A glutamate on one of the target's loops lies against both helices of the binder, a landmark in the middle of the site. The target is an Activator of Hsp90 ATPase homologue 1/2-like C-terminal domain-containing protein from Alphaproteobacteria, and its partner is a 67-residue minibinder.

Target sequence: MTHQTVQHGTATMEKRLSASLTRVFAAWADPEQRKAWNSPSAEIDMRIDAADFSVGGEDVTTCLAGGEAIAIVRGRYHDIVPDKRIVYTEIIASMEATEGACLVSAEFLPDGEGTRLVMTLQTVALDGSALLEEAQAGWGSALIRLEELLQAG

Starting binder: SEKNDLKRLYLRLSFLYAAYDGIDDQNSGKEKNDSVPLETDATDEEIKILMEIILAILDILKEKIAQ

Backbone model:
Amino acid sequence: MTHQTVQHGTATMEKRLSASLTRVFAAWADPEQRKAWNSPSAEIDMRIDAADFSVGGEDVTTCLAGGEAIAIVRGRYHDIVPDKRIVYTEIIASMEATEGACLVSAEFLPDGEGTRLVMTLQTVALDGSALLEEAQAGWGSALIRLEELLQAG
Amino acid sequence: SEKNDLKRLYLRLSFLYAAYDGIDDQNSGKEKNDSVPLETDATDEEIKILMEIILAILDILKEKIAQ
């Protein structure tokens, strides 16, 4: 085919959470809490290889199935305003190729005593990878688990 | 390699499961983001059956990957 090998997409998703701004933000800021909710799917385990929640800091996470690495996600934080917003980029790679990249913007807005979380994903998918759809599905599923985590606590 | 092909398939099926999970959560009447990437004519019961099938396949793939 004579088409482009880079595809782009934007998705915005929103979640109304009963937990306070501080509590929702802490679930994002703390790498141990992120392990509980932020895997790409409930069927994928995460191993945190590096975590540095600061502007310019890097995260490295290995996704596992059956104890075997199936993907690596390398992230960098660009903006962190406590209890208000996080902007970061992720490079997503399978074992054989870089699948693409995602710019993630998360805003934490008051909703009564709770939080309205607004996320925008801007994704580039390389060489026909399914990353546009997979990033959207994975983050949507992760937000369901985030809600469950915050309700249990 | 064949193992890397299995890992890629595992990833793709895991995300398909995640997409159906998002539709199922929407259909349960819970408040959530309506940005789900998968469109389907499947009924609620068909979605649950598909999710069970995907989980069974994921279990098989996980075992083969671990070998």

That glutamate is the target's Glu43. The binder's first helix runs past it, from the target's Glu96 and Ile70 toward a target helix bearing Ala137, Gly140 and Ile144. A long binder loop then leads into the second helix, which returns alongside Glu43.

Each mutant changes one binder residue in the current lead, initially the starting design. Every structure and outcome here reflects a computational model's view of the interface, and none was measured in a lab.

## Arg8 to Pro

Problem: Can I order Arg8 to Pro without worrying about losing binding?

Solution: No, predicted binding drops. Arg8, in the first helix, only grazes the target's Glu96, so there is little direct contact to lose. With proline, however, the model cannot place the binder reliably. Proline lacks a backbone amide hydrogen and probably disrupts the helix. The starting design remains the current lead.

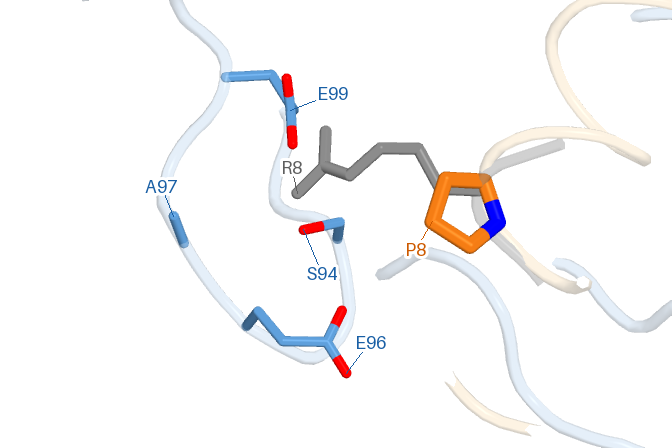
Arg8 to Pro, with the old side chain in gray, the new one in orange, and target residues including Ser94, Glu96 and Glu99 in blue. These views use one predicted model apiece and draw its polar contacts as dashes; a bond that most other predictions lack is treated as absent in the text.

## Leu11 to Met

Problem: Up, down or flat: where does binding go after Leu11 to Met?

Solution: Flat, in the prediction. Both side chains rest on the target's Ile70 and Ala71, suggesting that either flexible hydrophobic residue can cover this patch from the first helix. Leucine stays.

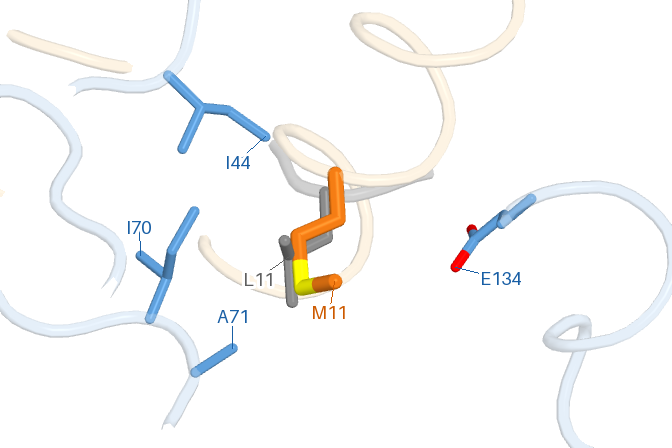
Leu11 to Met beside the target's Ile44, Ile70, Ala71 and Glu134.

## Gly22 to Ile

Problem: How does the Gly22 to Ile mutant bind compared with the current lead?

Solution: It is predicted to bind far more tightly. Gly22, in the first helix, hardly reaches the target's Ile144, while isoleucine settles against the target's Ala137 and Gly140. Such small residues leave room on a helix surface, and filling it with a hydrophobic side chain plausibly explains the gain. Ile22 joins the current lead.

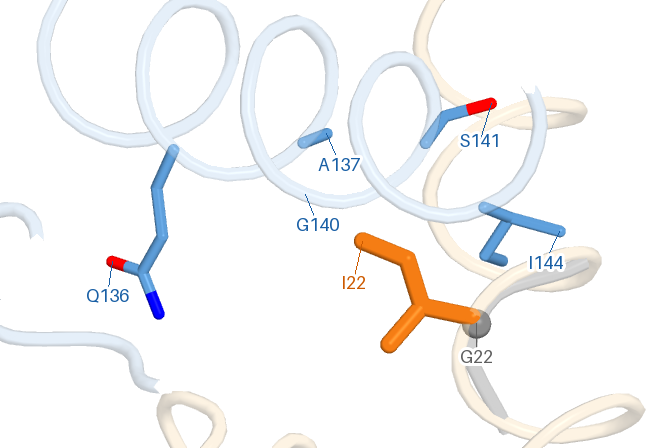
Gly22 to Ile with the target's Ala137, Gly140, Ser141 and Ile144.

## Asp25 to Ile

Problem: What is Asp25 to Ile likely to do to binding?

Solution: Diminish it, the model predicts. Asp25, further along the first helix, touches the target's Ile144 and forms a salt bridge with its Lys15, although the target's like-charged Glu147 is close. Isoleucine keeps only the Ile144 contact. Giving up a charge pair without a replacement may be the cost, along with polar contacts lost elsewhere. The mutation is dropped.

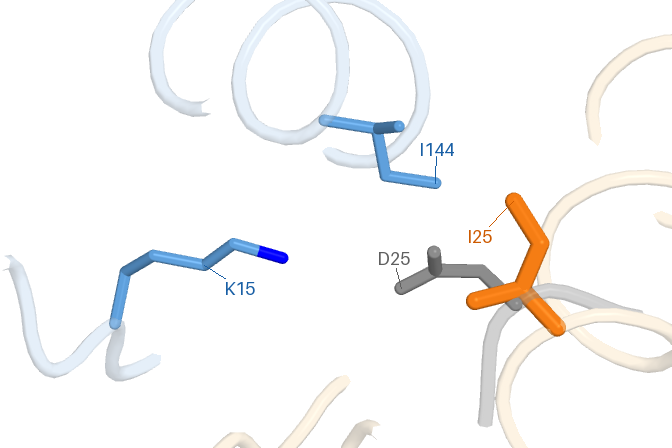
Asp25 to Ile next to the target's Lys15 and Ile144.

## Arg8 to Lys

Problem: If the current lead acquires Arg8 to Lys, which way does binding move?

Solution: Probably nowhere, as the prediction stays flat. In this lead's model, Arg8 forms a salt bridge with the target's Glu96. Lysine preserves both the positive charge and the bridge, and is also comfortable in a helix. Arg8 is retained.

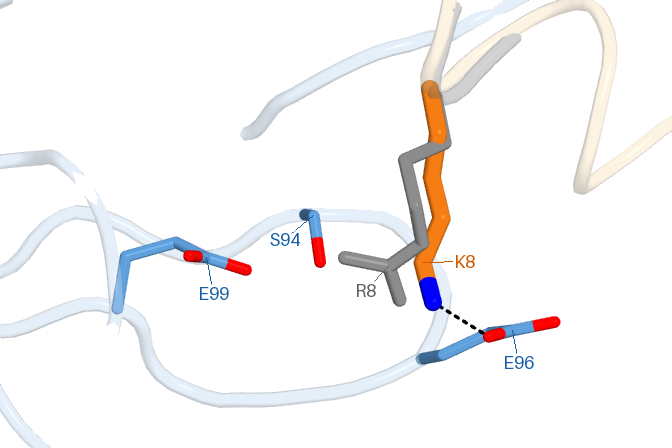
Arg8 to Lys near the target's Ser94, Glu96 and Glu99.

## Phe15 to Lys

Problem: Is the Phe15 to Lys mutant worse at binding than the current lead?

Solution: Yes, it is predicted to be far worse. From the middle of the first helix, Phe15 lies against the target's Pro40, Glu134 and Gly138. The lysine mutant yields no dependable bound arrangement. A positive charge might look attractive near a glutamate, but this spot appears to need the ring's broad nonpolar surface. Phe15 stays.

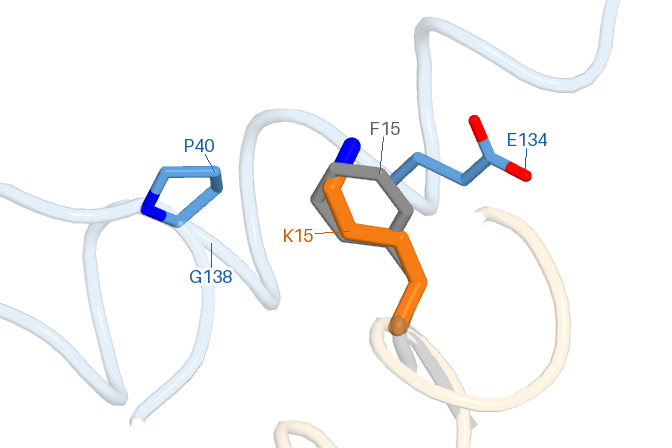
Phe15 to Lys among the target's Pro40, Glu134 and Gly138.

## Ile22 to Ser

Problem: Can I swap Ile22 to Ser without sacrificing binding?

Solution: No, binding is expected to fall. Isoleucine covers the target's Ala137 and Gly140, whereas serine only skims its Gly140, Ser141 and Ile144. The binder's Asp21 also loses a hydrogen bond to that Ser141. Like glycine, serine seems too small to fill the space, and Ile22 is kept.

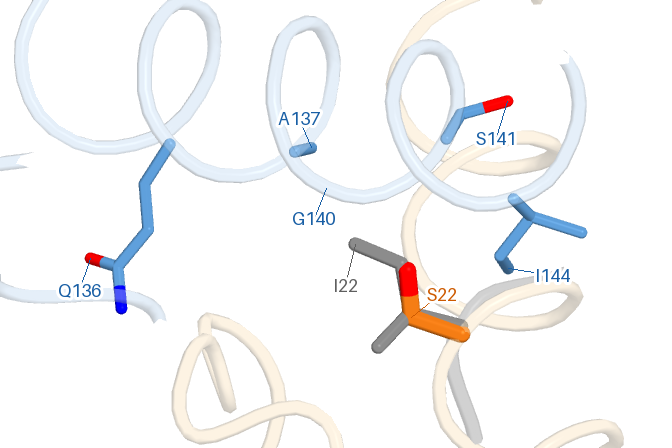
Ile22 to Ser facing the target's Ala137, Gly140, Ser141 and Ile144.

## Leu55 to Lys

Problem: Is binding up, down or flat after Leu55 to Lys?

Solution: Up, by the model's estimate. Leu55, in the second helix, leans on the target's Glu43 without answering its charge. Lysine maintains that contact and adds a salt bridge. A long hydrocarbon stem with a positive tip probably suits this neighbor better, though contacts also shift elsewhere. Lys55 is carried forward.

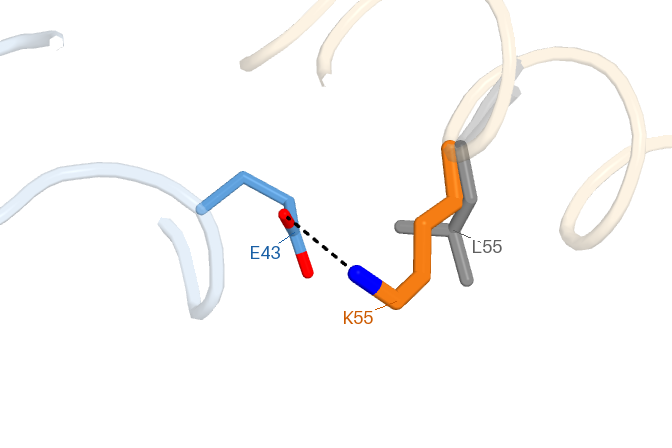
Leu55 to Lys beside the target's Glu43.

## Lys62 to Ile

Problem: How does binding with Lys62 to Ile compare with the current lead?

Solution: It is predicted to be much weaker. Lys62, in the second helix, touches the target's Gly66. Isoleucine touches both that glycine and the target's Ala65, while the binder's Ala66 loses its contact with the glycine. These small changes do not explain so large a drop. Lys62 remains.

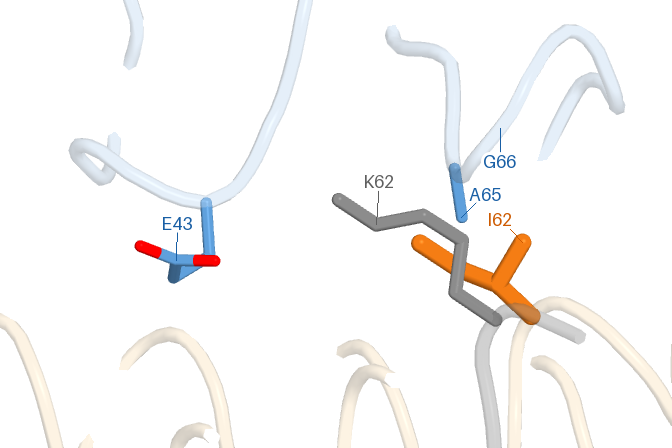
Lys62 to Ile with the target's Glu43, Ala65 and Gly66.

## Asp25 to Arg

Problem: What effect is Asp25 to Arg likely to have on binding?

Solution: It is expected to enhance it. Arginine gives up aspartate's salt bridge to the target's Lys15 but forms one with the target's Glu148, while still lying against Ile144. It also removes a negative charge near the target's Glu147. Isoleucine removed that charge too and fared worse, so having a charged partner seems to matter. Arg25 enters the current lead.

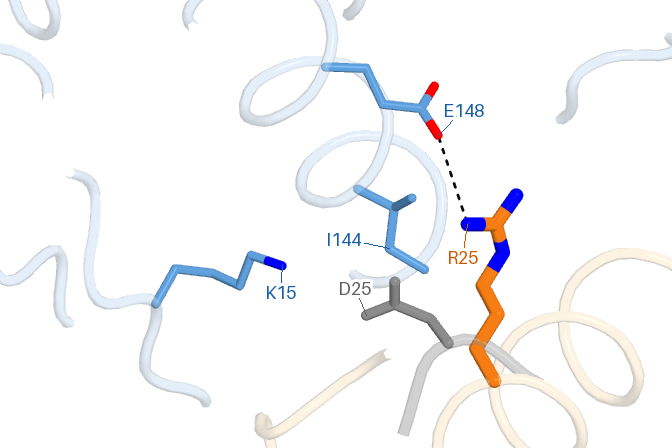
Asp25 to Arg near the target's Lys15, Ile144 and Glu148.

## Lys7 to Met

Problem: Suppose the current lead takes on Lys7 to Met: where does binding go?

Solution: Downward, according to the prediction. Early in the first helix, Lys7 forms a salt bridge with the target's Glu68, donates a hydrogen bond to its Ala69 backbone, and rests on Ala69 and Ile70. Methionine retains only the Ile70 contact. The side chains are similar in length, which points to the charged tip as the useful part. Lys7 stays.

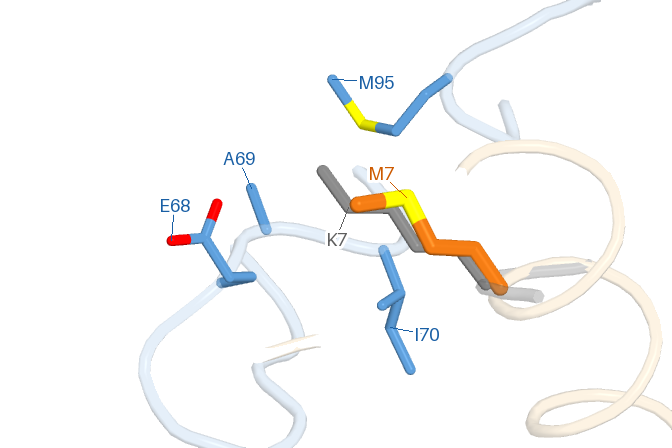
Lys7 to Met alongside the target's Glu68, Ala69, Ile70 and Met95.

## Asp34 to Leu

Problem: Does the Asp34 to Leu mutant bind worse than the current lead?

Solution: No, it is predicted to bind better. Asp34, in the binder's loop, has no consistent partner, but leucine nestles against the target's Lys15, Gly140 and Ile144. On either side, the binder's Asn33 and Ser35 gain backbone-to-backbone hydrogen bonds with the target's Arg16 and Glu14, respectively. A hydrophobic anchor may hold the loop where it can pair with the target's strand. Leu34 is adopted.

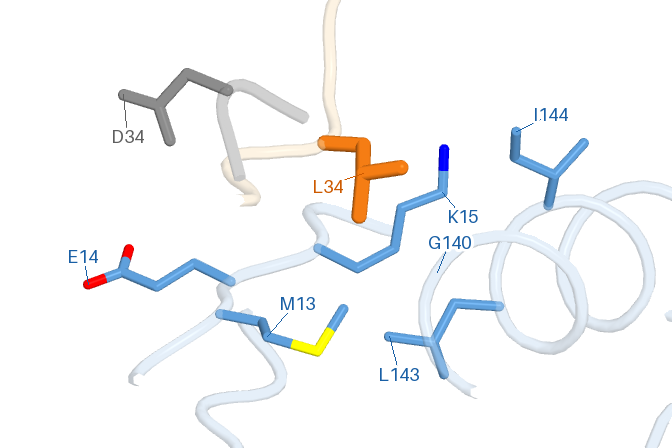
Asp34 to Leu, with the old binder laid onto the new pose, near the target's Glu14, Lys15, Gly140 and Ile144.

## Arg8 to Trp

Problem: Can I order Arg8 to Trp and expect to keep binding?

Solution: Yes, predicted binding holds steady. Arg8 now only brushes the target's Ser94, Glu96 and Glu99, and tryptophan is similarly peripheral to Ser94 and Glu99. The position seems tolerant of side chains that preserve the helix. The current lead is unchanged.

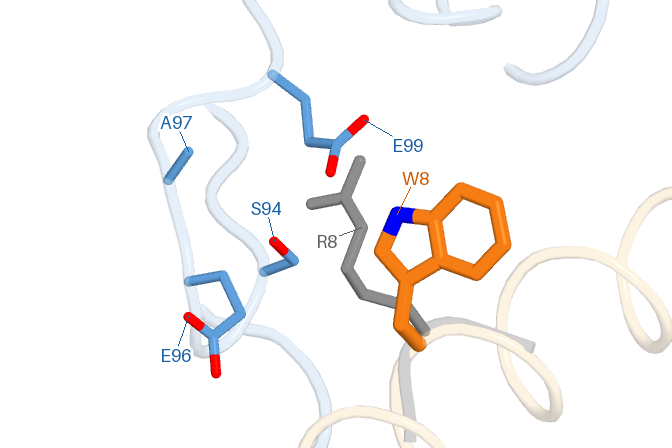
Arg8 to Trp by the target's Ser94, Glu96 and Glu99.

## Leu38 to Trp

Problem: Does Leu38 to Trp send binding up, send it down or leave it flat?

Solution: Down, in the model. Leu38, in the loop, scarcely meets the target's Gln136 and Ala137, and tryptophan presses against both. Meanwhile, the binder's Ile22 loses contact with the target's Ala137 and Ser141, and the binder's Val36 parts from Gln136. The bulky ring may displace more useful packing, and it is not kept.

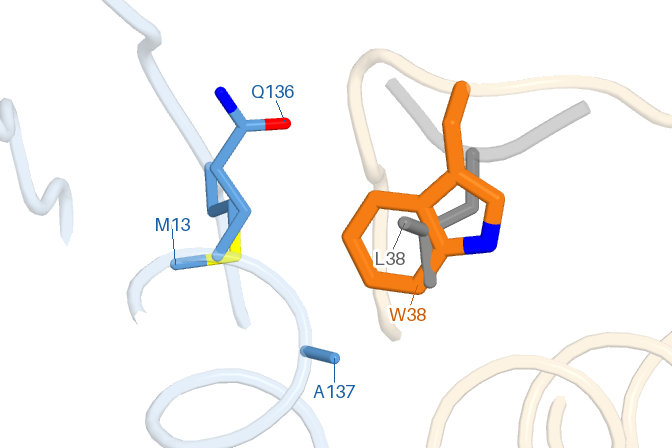
Leu38 to Trp with the target's Met13, Gln136 and Ala137.

## Pro37 to Met

Problem: How well does the Pro37 to Met mutant bind relative to the current lead?

Solution: About equally, as computed. This loop proline sits against the target's Gln136, which methionine hardly reaches. Small gains and losses nearby may cancel out. Pro37 remains.

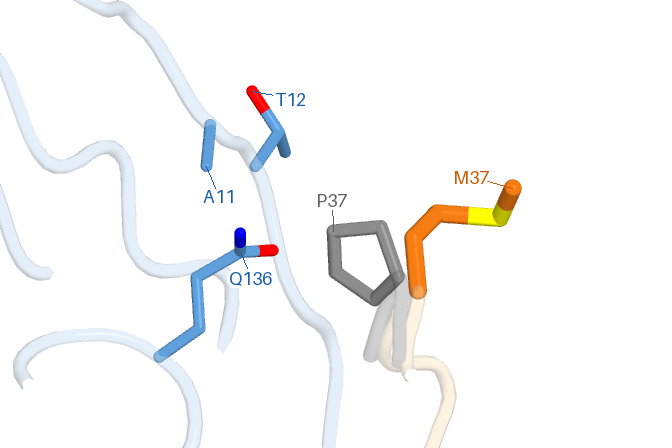
Pro37 to Met near the target's Ala11, Thr12 and Gln136.

## Val36 to Met

Problem: What should Val36 to Met do to binding?

Solution: Likely nothing, the model suggests. Val36, also in the loop, contacts the target's Met13 and Gln136. Methionine keeps both and extends to the target's Gly140, yet the extra reach brings no clear benefit. Valine stays.

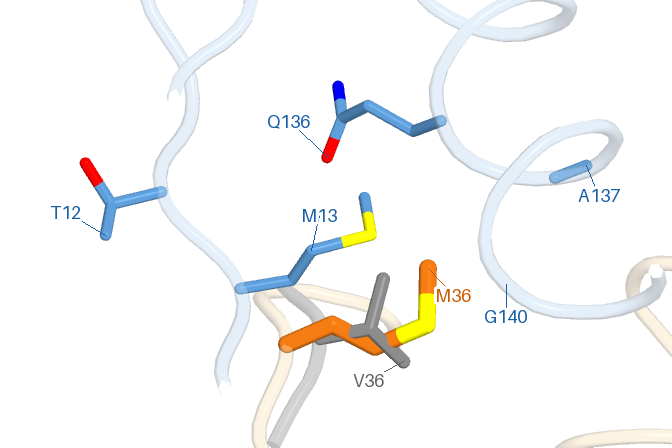
Val36 to Met beside the target's Met13, Gln136 and Gly140.

## Ser35 to Phe

Problem: If Ser35 to Phe is added to the current lead, which direction does binding take?

Solution: It is predicted to stay level. Both residues make the same backbone hydrogen bond from the loop to the target's Glu14. That bond needs no side chain, which probably explains the indifference to size. Ser35 is retained.

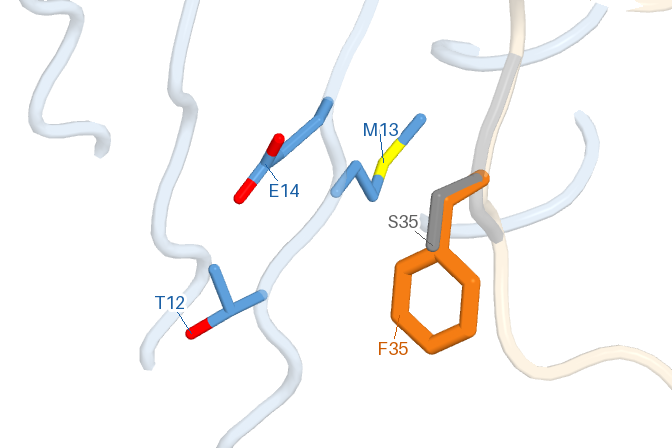
Ser35 to Phe along the target's Thr12, Met13 and Glu14.

## What this target wants

The best design overall combines Gly22 to Ile, Asp25 to Arg, Asp34 to Leu and Leu55 to Lys. It is predicted to bind far better than the start, with a confidently modelled interface.

Final binder: SEKNDLKRLYLRLSFLYAAYDIIDRQNSGKEKNLSVPLETDATDEEIKILMEIIKAILDILKEKIAQ

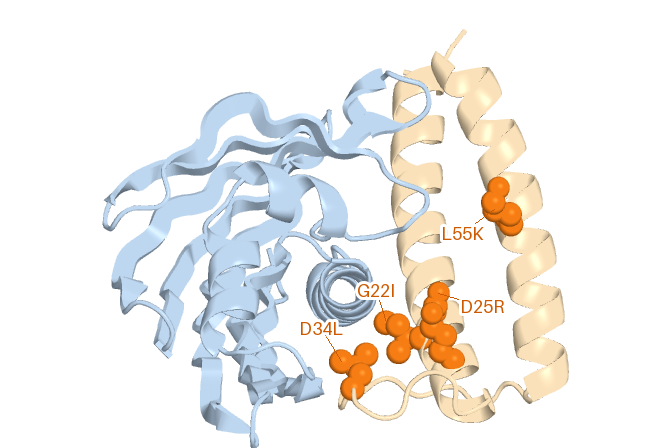
The final complex, with the target in pale blue, the binder in pale orange and the side chains that differ from the start as orange spheres.

The predictions favor hydrophobic side chains against the small residues of the target's helix: the binder's Phe15 over Gly138, Ile22 over Ala137 and Gly140, and Leu34 beside Gly140 and Ile144. Around Leu34, they favor a loop whose backbone pairs with the target's strand. At binder position 11, either leucine or methionine serves against the target's Ile70 and Ala71.

They also favor long, positive side chains facing the target's glutamates, with the binder's Lys7 meeting Glu68, Arg25 meeting Glu148 and Lys55 meeting Glu43. The binder's Lys62 is worth keeping too, although its contacts do not reveal why.

Binder positions 8, 35, 36 and 37 allow some freedom. The predictions argue against proline at 8, lysine at 15, a tiny residue at 22, tryptophan at 38, and trading the charges at 7, 25 or 62 for hydrophobic side chains.